# Mutating a nanobody against an ACT domain-containing protein

The target was an ACT domain-containing protein from a Phycisphaerae bacterium, possibly a single domain of it. Its site was a mostly helical patch mixing hydrophobic and charged side chains.

Target sequence: MAEIRQHIVAEVHDEAGKLSELTDRIKFAGVNIQAMCGWSEKGRGHVMFLTDDNDKAVEAIGPVVDNVRTEEVVCVMVPNRPGALSEVAHKVGDIGIFIKAIYAGPDDETEAMIILSTDNNARAVAEIA

Starting nanobody: QVQLQESGGGLVQAGGSLRLSCAASGRTSDILIVGWFRQAPGKEREFVATIFLNVGLTYYTDSVKGRFTISRDNAKNTVYLQMNSLKPDDTAVYYCAALSLALLEGMPLLDSLYWGQGTQVTVSS

Predicted complex (target, then binder):
């Protein structure tokens, strides 16, 4: 199953503990983080979040980030077995869609969540479904 | 270093009210956010309500919205949870939690989340 959702993209001054501060604030807003990805570049931190209430999450972290926005993403539930991610990547790539970012959400013994940002999310969803 | 002490728990009949207090001591000027969480027997700890102290934003879990009110008294370094129209399903240990920000150049960020010991709330039918 694939669907269009929104995720949060934030930029911060990169310091020790900033990620834990962001995640604690989201927890204290009563919001669940379903998936996240972060990296650091020359003192700047970049974080992407998939949450169950982006409006509350953005409100809670806004005072402590340099920039925050929401962006469209594709969320895909794949079977948690060898080759499942490769099948999704081939479906999207074989029709010329560029994957700009990819990260993983939680999994269990049967399924895993994959989050894709692409240059044409609507086509990606139609092709994966 | 922050210590949190909950009080105000007890036994109350359904439909009744209680007010929980979370008194903070120690280095309280760095506390930014105070929240209440609860844990019923055999369940995971769940979010109840939070106040962001510097901006006054409040958040509530859906099951308590309209019945519970979080508020603060900055002069006493105390946050309150007024619980009205209590239901048996509100029975739990209620924990106060505080998030403080240690803002020091070059200092490693350590645990800034503090928990109280909890106070029992029991709602009888």

Nothing here was measured in a lab: every structure and every effect came from computer prediction. Residues are numbered sequentially along each chain, without an antibody scheme. Each design was built on the best so far, called the baseline, and compared with it.

## Design 1: G to N at position 35, Y to H at position 59

In the nanobody's CDR1, G35 grazed target F28. In CDR2, Y59 rested against target A29 and K56 and hydrogen-bonded to E59. Together, the mutations were predicted to be harmful and were dropped. No reliable pose emerged, leaving the cause unclear.

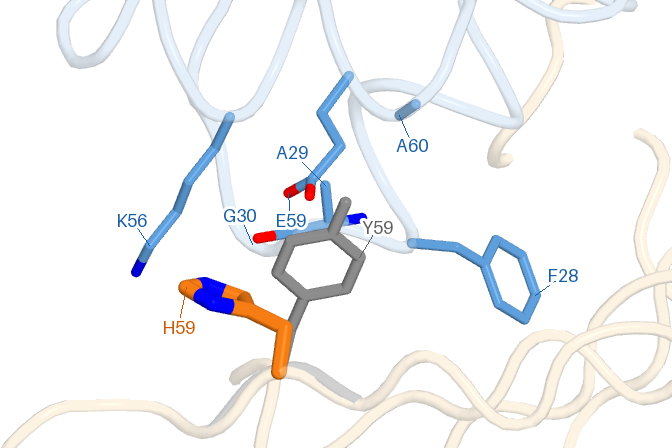
Y to H at position 59, overlaid on the baseline pose near target A29, K56 and E59, with the old side chain gray, the new orange and target residues blue. Only one of the repeated predictions is pictured each time, with dashes for its possible hydrogen bonds; the text follows the consensus of the predictions, so the two can differ.

## Design 2: P to W at position 108

This mutation replaced a CDR3 proline that had no consistent target contact. Predicted binding was weaker, so proline stayed. The variant's placement was uncertain; perhaps the rigid proline had helped shape the loop.

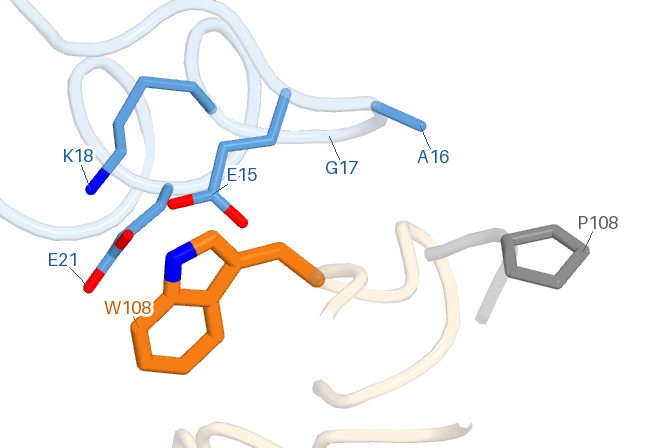
P to W at position 108, overlaid on the baseline pose near target E15, G17 and E21.

## Design 3: V to I at position 55, S to A at position 100

Neither V55 in CDR2 nor S100 in CDR3 touched the target consistently. The predicted effect of replacing both was negative, and the baseline stood. Without a dependable pose, contacts offered no explanation.

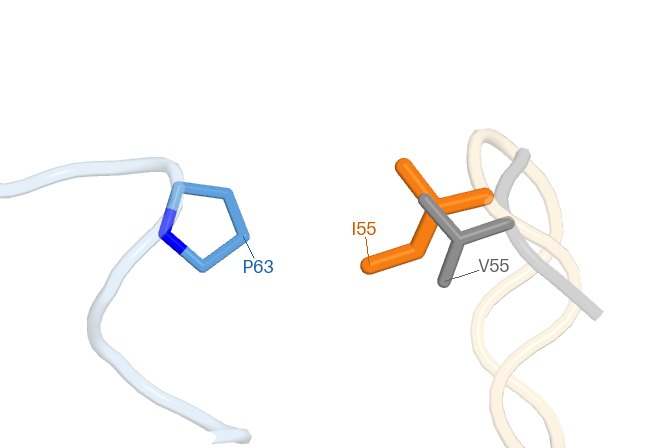
V to I at position 55, near target P63.

## Design 4: Y to V at position 59

Here valine alone replaced the CDR2 tyrosine that contacted target A29, K56 and E59. The design was a poorer predicted binder and was set aside. Its pose was unresolved, but valine probably lacked the ring's reach, and its side chain cannot hydrogen-bond.

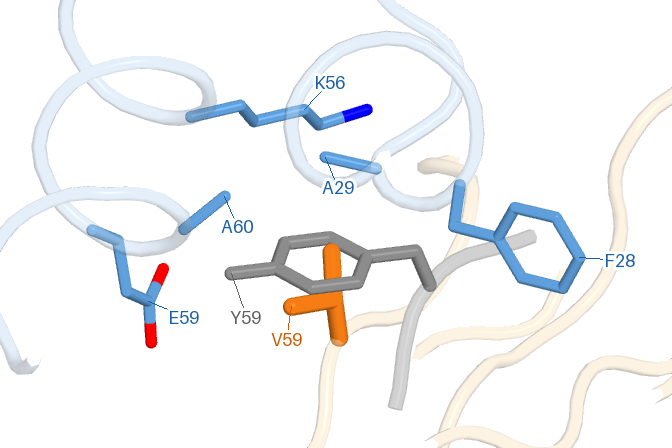
Y to V at position 59, near target A29, K56 and E59.

## Design 5: L to Y at position 101, L to I at position 113

Of these CDR3 leucines, L101 had no regular partner, while L113 lay against target F28. Predicted binding weakened, and neither mutation was kept. No trustworthy pose emerged, and either change could have been responsible.

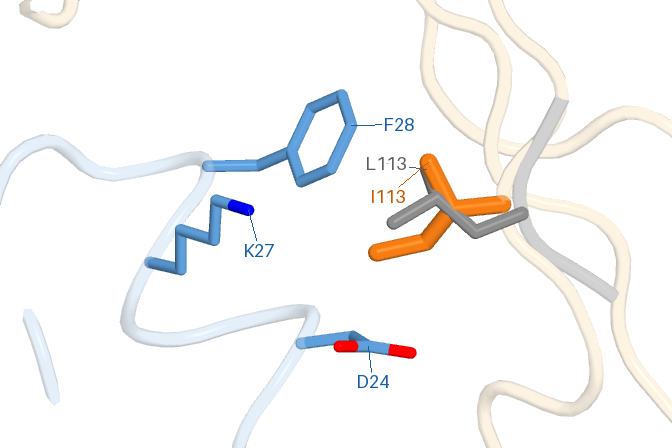
L to I at position 113, overlaid on the baseline pose near target D24, K27 and F28.

## Design 6: N to D at position 54

N54 in CDR2 made no lasting target contact. Its replacement with aspartate was predicted to be helpful, and this design became the baseline.

D54 formed a salt bridge with target R25. Aspartate is nearly asparagine's shape but negatively charged, so this pairing probably drove the gain. Elsewhere, binder F52 now met target R25 and binder V55 met P63, although binder D111 approached the similarly charged target D24.

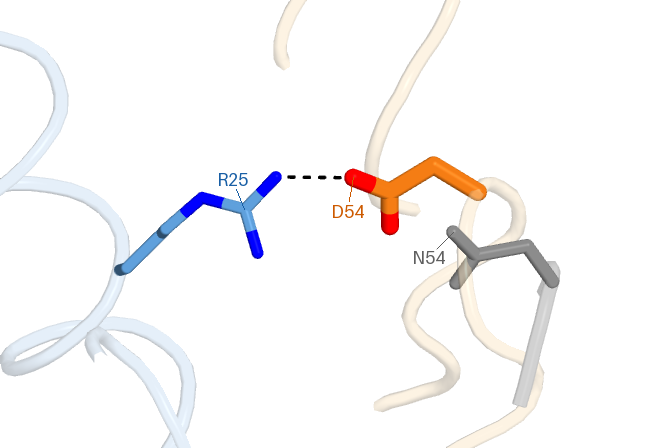
N to D at position 54, near target R25.

## Design 7: V to I at position 55

V55 in CDR2 now leaned on target P63. With isoleucine there, predicted binding was stronger, and the mutation was carried forward.

I55 only brushed target E59 and P63, so contacts did not explain the improvement. Design 3 had included the same mutation, but with a companion change and without D54; either difference might have mattered.

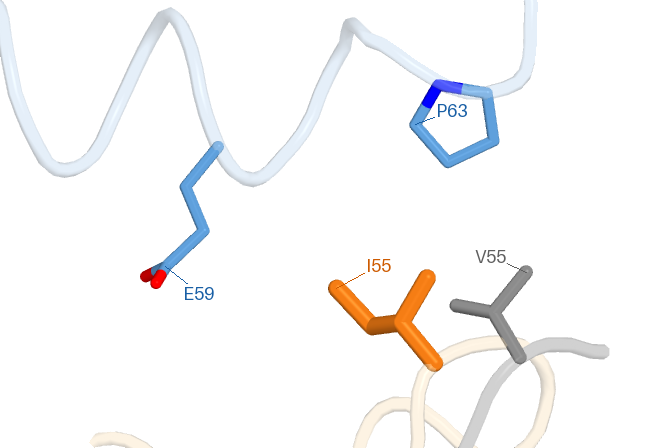
V to I at position 55, near target E59 and P63.

## Design 8: M to K at position 107, L to V at position 113

In CDR3, M107 skimmed target E15 and L113 sat against F28. The pair of mutations had a positive predicted effect and joined the baseline.

K107 found no stable partner, while V113 retained the F28 contact. Binder L99 also reached target F28, and binder D111 hydrogen-bonded to target S20. The smaller valine may have let the loop settle closer, though neither mutation was tested alone.

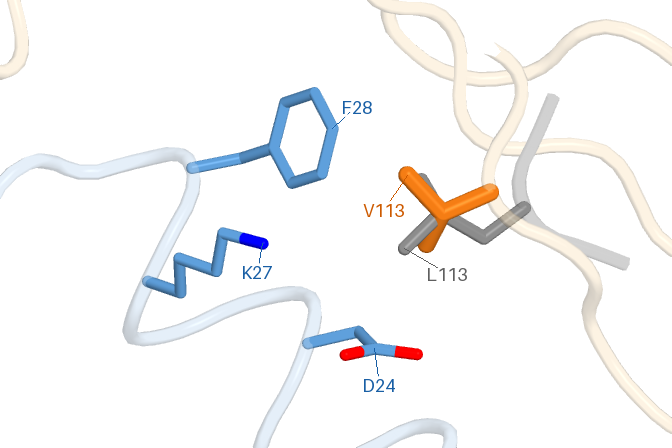
L to V at position 113, near target D24, K27 and F28.

## Design 9: L to Y at position 32, F to E at position 52

L32 in CDR1 lightly touched target R25, while F52 in CDR2 nestled among target R25, F28, A29 and A60. Predicted binding was far weaker, and both mutations were discarded.

Y32 lay against R25, but E52 only grazed it. Binder D54 lost its salt bridge, I55 its P63 contact and Y59 its hydrogen bond, while D111 neared the acidic target E21. Putting a charge where an aromatic ring had fitted was the likelier cause.

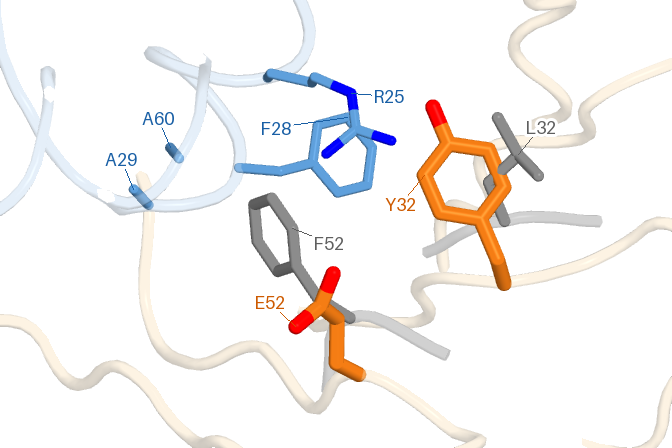
F to E at position 52 and L to Y at position 32, near target R25, F28, A29 and A60.

## Design 10: L to K at position 57, L to R at position 101

L57 in CDR2 rested on target E59, and L101 in CDR3 just reached target E21. The double mutant was a better predicted binder and took over as baseline.

K57 stayed against E59 and added a salt bridge, whereas R101 had no persistent contact. Binder D111 lost both its S20 hydrogen bond and its unfavorable proximity to D24. Lysine plausibly suited position 57 by combining a long hydrocarbon stem with a positive tip, but its contribution was not isolated.

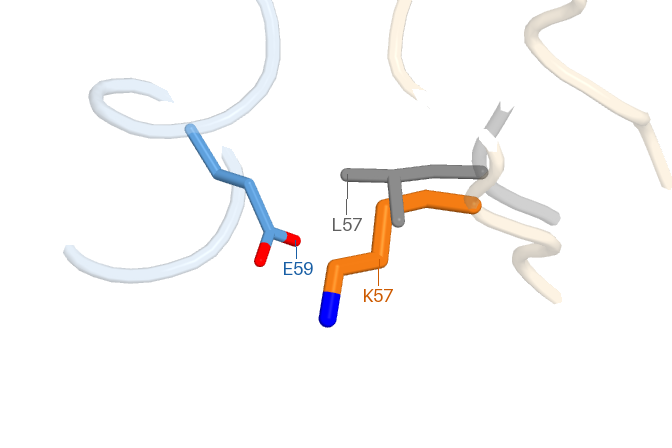
L to K at position 57, near target E59.

## Design 11: F to Y at position 52, A to P at position 102

The ring of F52 contacted target R25, F28, A29 and A60; A102 in CDR3 had no regular contact. These mutations were predicted to be harmful and were not retained.

Y52 preserved the packing and hydrogen-bonded to the R25 and A29 backbones, and binder R101 gained a salt bridge with target E21. Those gains did not explain the result. Burying a hydroxyl or constraining CDR3 with proline may have carried a cost.

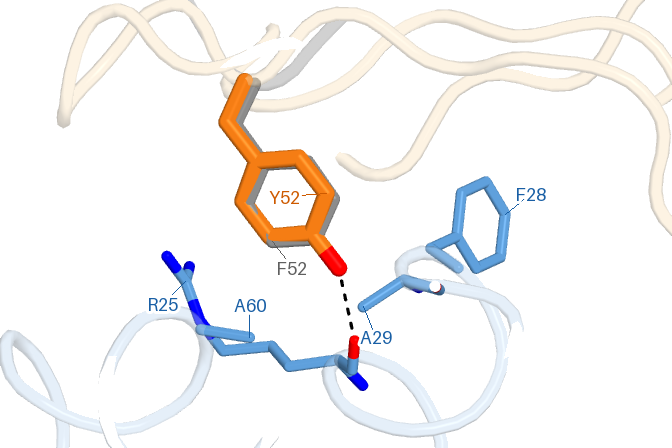
F to Y at position 52, near target R25, F28, A29 and A60.

## Design 12: L to Y at position 32, T to D at position 50

L32 made glancing contact with target R25. T50 in CDR2 pressed against target F28 and hydrogen-bonded to its backbone. The predicted effect was strongly negative, leaving the baseline unchanged. No reliable pose was found, but a charged aspartate would probably sit poorly beside F28.

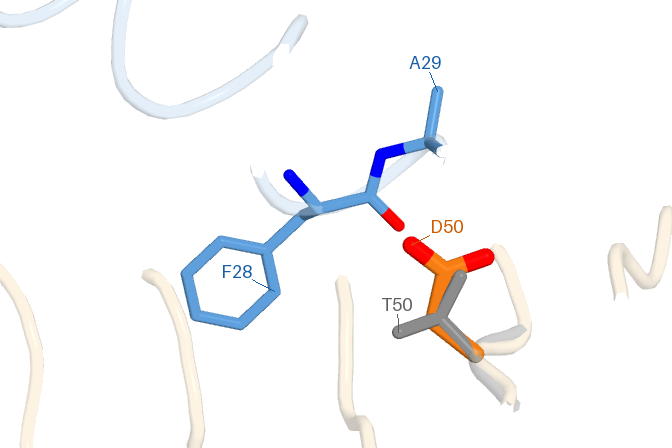
T to D at position 50, overlaid on the baseline pose near target F28 and A29.

## Design 13: I to F at position 33, T to G at position 50

I33 in CDR1 lay against target R25 and F28, and T50 also held F28. This design was a much poorer predicted binder and was rejected. Its placement was uncertain. Phenylalanine may have crowded the site, while glycine removed threonine's packing surface and hydroxyl.

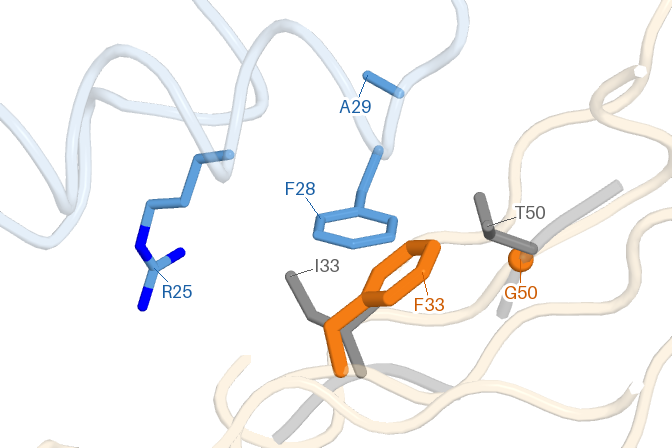
I to F at position 33 and T to G at position 50, near target R25, F28 and A29.

## Design 14: L to D at position 99, V to K at position 113

Both CDR3 residues touched target F28, and L99 also met D24. The mutations were predicted to be very harmful, so neither was kept.

Both new side chains still reached F28, and K113 formed a salt bridge with D24. However, D99 sat near the negative target D24, and K113 near the positive target K27. Repulsion, plus charge beside a hydrophobic ring, probably outweighed the bridge.

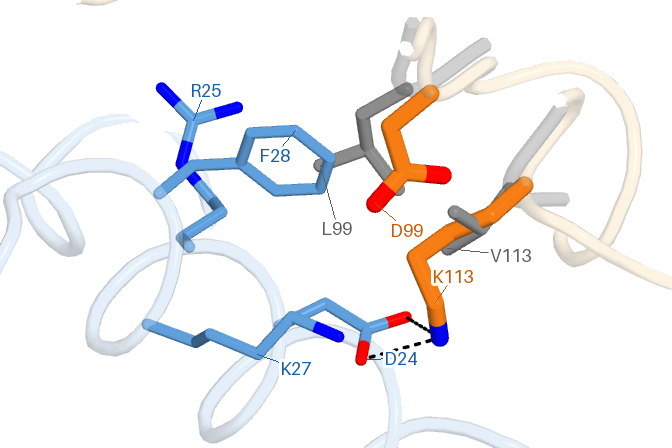
L to D at position 99 and V to K at position 113, near target D24, K27 and F28.

## Design 15: F to V at position 52, Y to K at position 59

In CDR2, F52 contacted target R25, F28, A29 and A60, while Y59 met A29, K56 and E59. Predicted binding was much weaker, and the baseline held. The pose was unresolved, but losing both rings likely removed important packing.

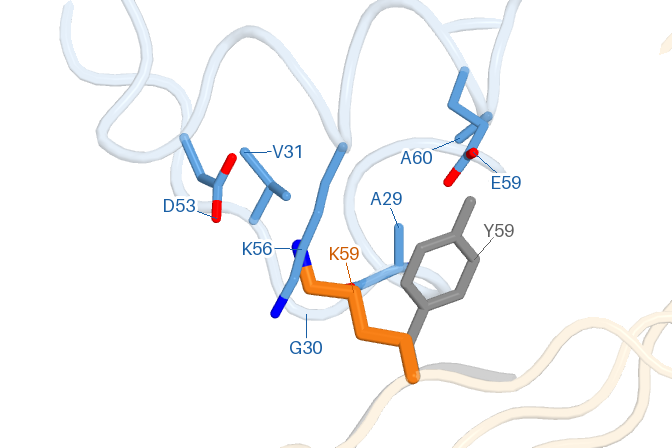
Y to K at position 59, overlaid on the baseline pose near target A29, K56 and E59.

## Design 16: A to S at position 102, L to S at position 109

Neither CDR3 residue had a consistent partner in the baseline, although L109 had originally touched target G17. The mutations were predicted to be harmless but brought no clear gain, and were left out. S102 made no lasting contact and S109 only brushed target E15, suggesting that both positions were peripheral.

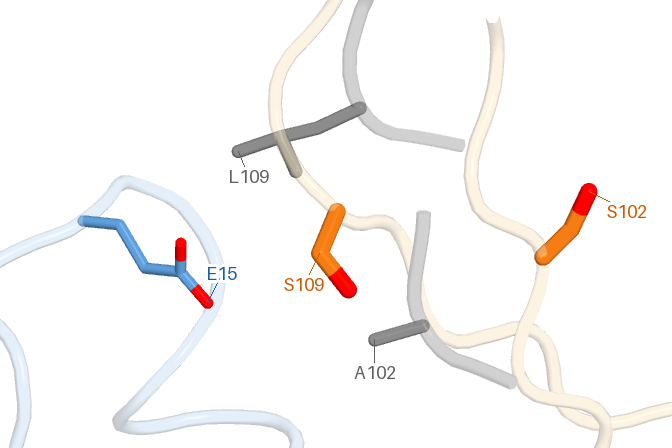
L to S at position 109 and A to S at position 102, with target E15 and the baseline overlaid on the new pose.

## The final nanobody

Design 10 was best overall, a far better predicted binder than the start, with a confidently modelled interface. It carried D54, I55, K57, R101, K107 and V113.

Final sequence: QVQLQESGGGLVQAGGSLRLSCAASGRTSDILIVGWFRQAPGKEREFVATIFLDIGKTYYTDSVKGRFTISRDNAKNTVYLQMNSLKPDDTAVYYCAALSRALLEGKPLLDSVYWGQGTQVTVSS

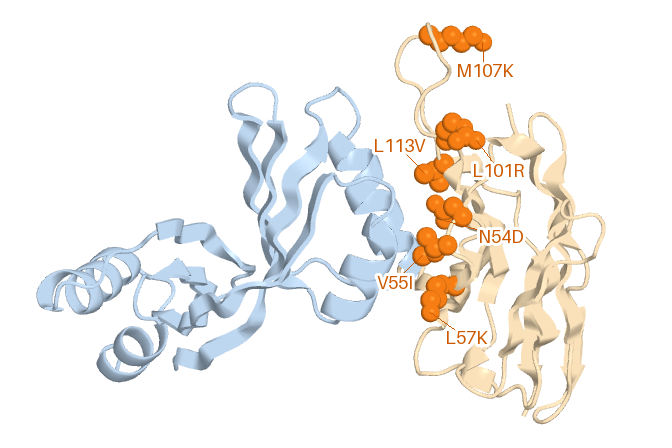
The final complex, with the target pale blue, the binder pale orange and side chains that differ from the start as orange spheres.

## What this target wants

The predictions favored an uncharged, largely hydrophobic cradle for target F28, formed by binder I33, F37, F47, T50, F52, A97, L99 and V113. Within it, they favored keeping phenylalanine at 52 and a hydrogen-bonding threonine at 50, though both were only changed alongside other positions. Tyrosine at 59, reaching target A29, K56 and E59, was preferred in every comparison.

Around that core, they favored complementary charges: an acid at binder position 54 facing target R25 and, less certainly, lysine at 57 facing E59. With D54 present, isoleucine suited position 55 beside target P63.

The predictions argued against charges in the F28 cradle, like charges next to target D24 or K27, and removing the CDR2 aromatic rings. Extra hydrogen bonds or salt bridges did not guarantee stronger predicted binding.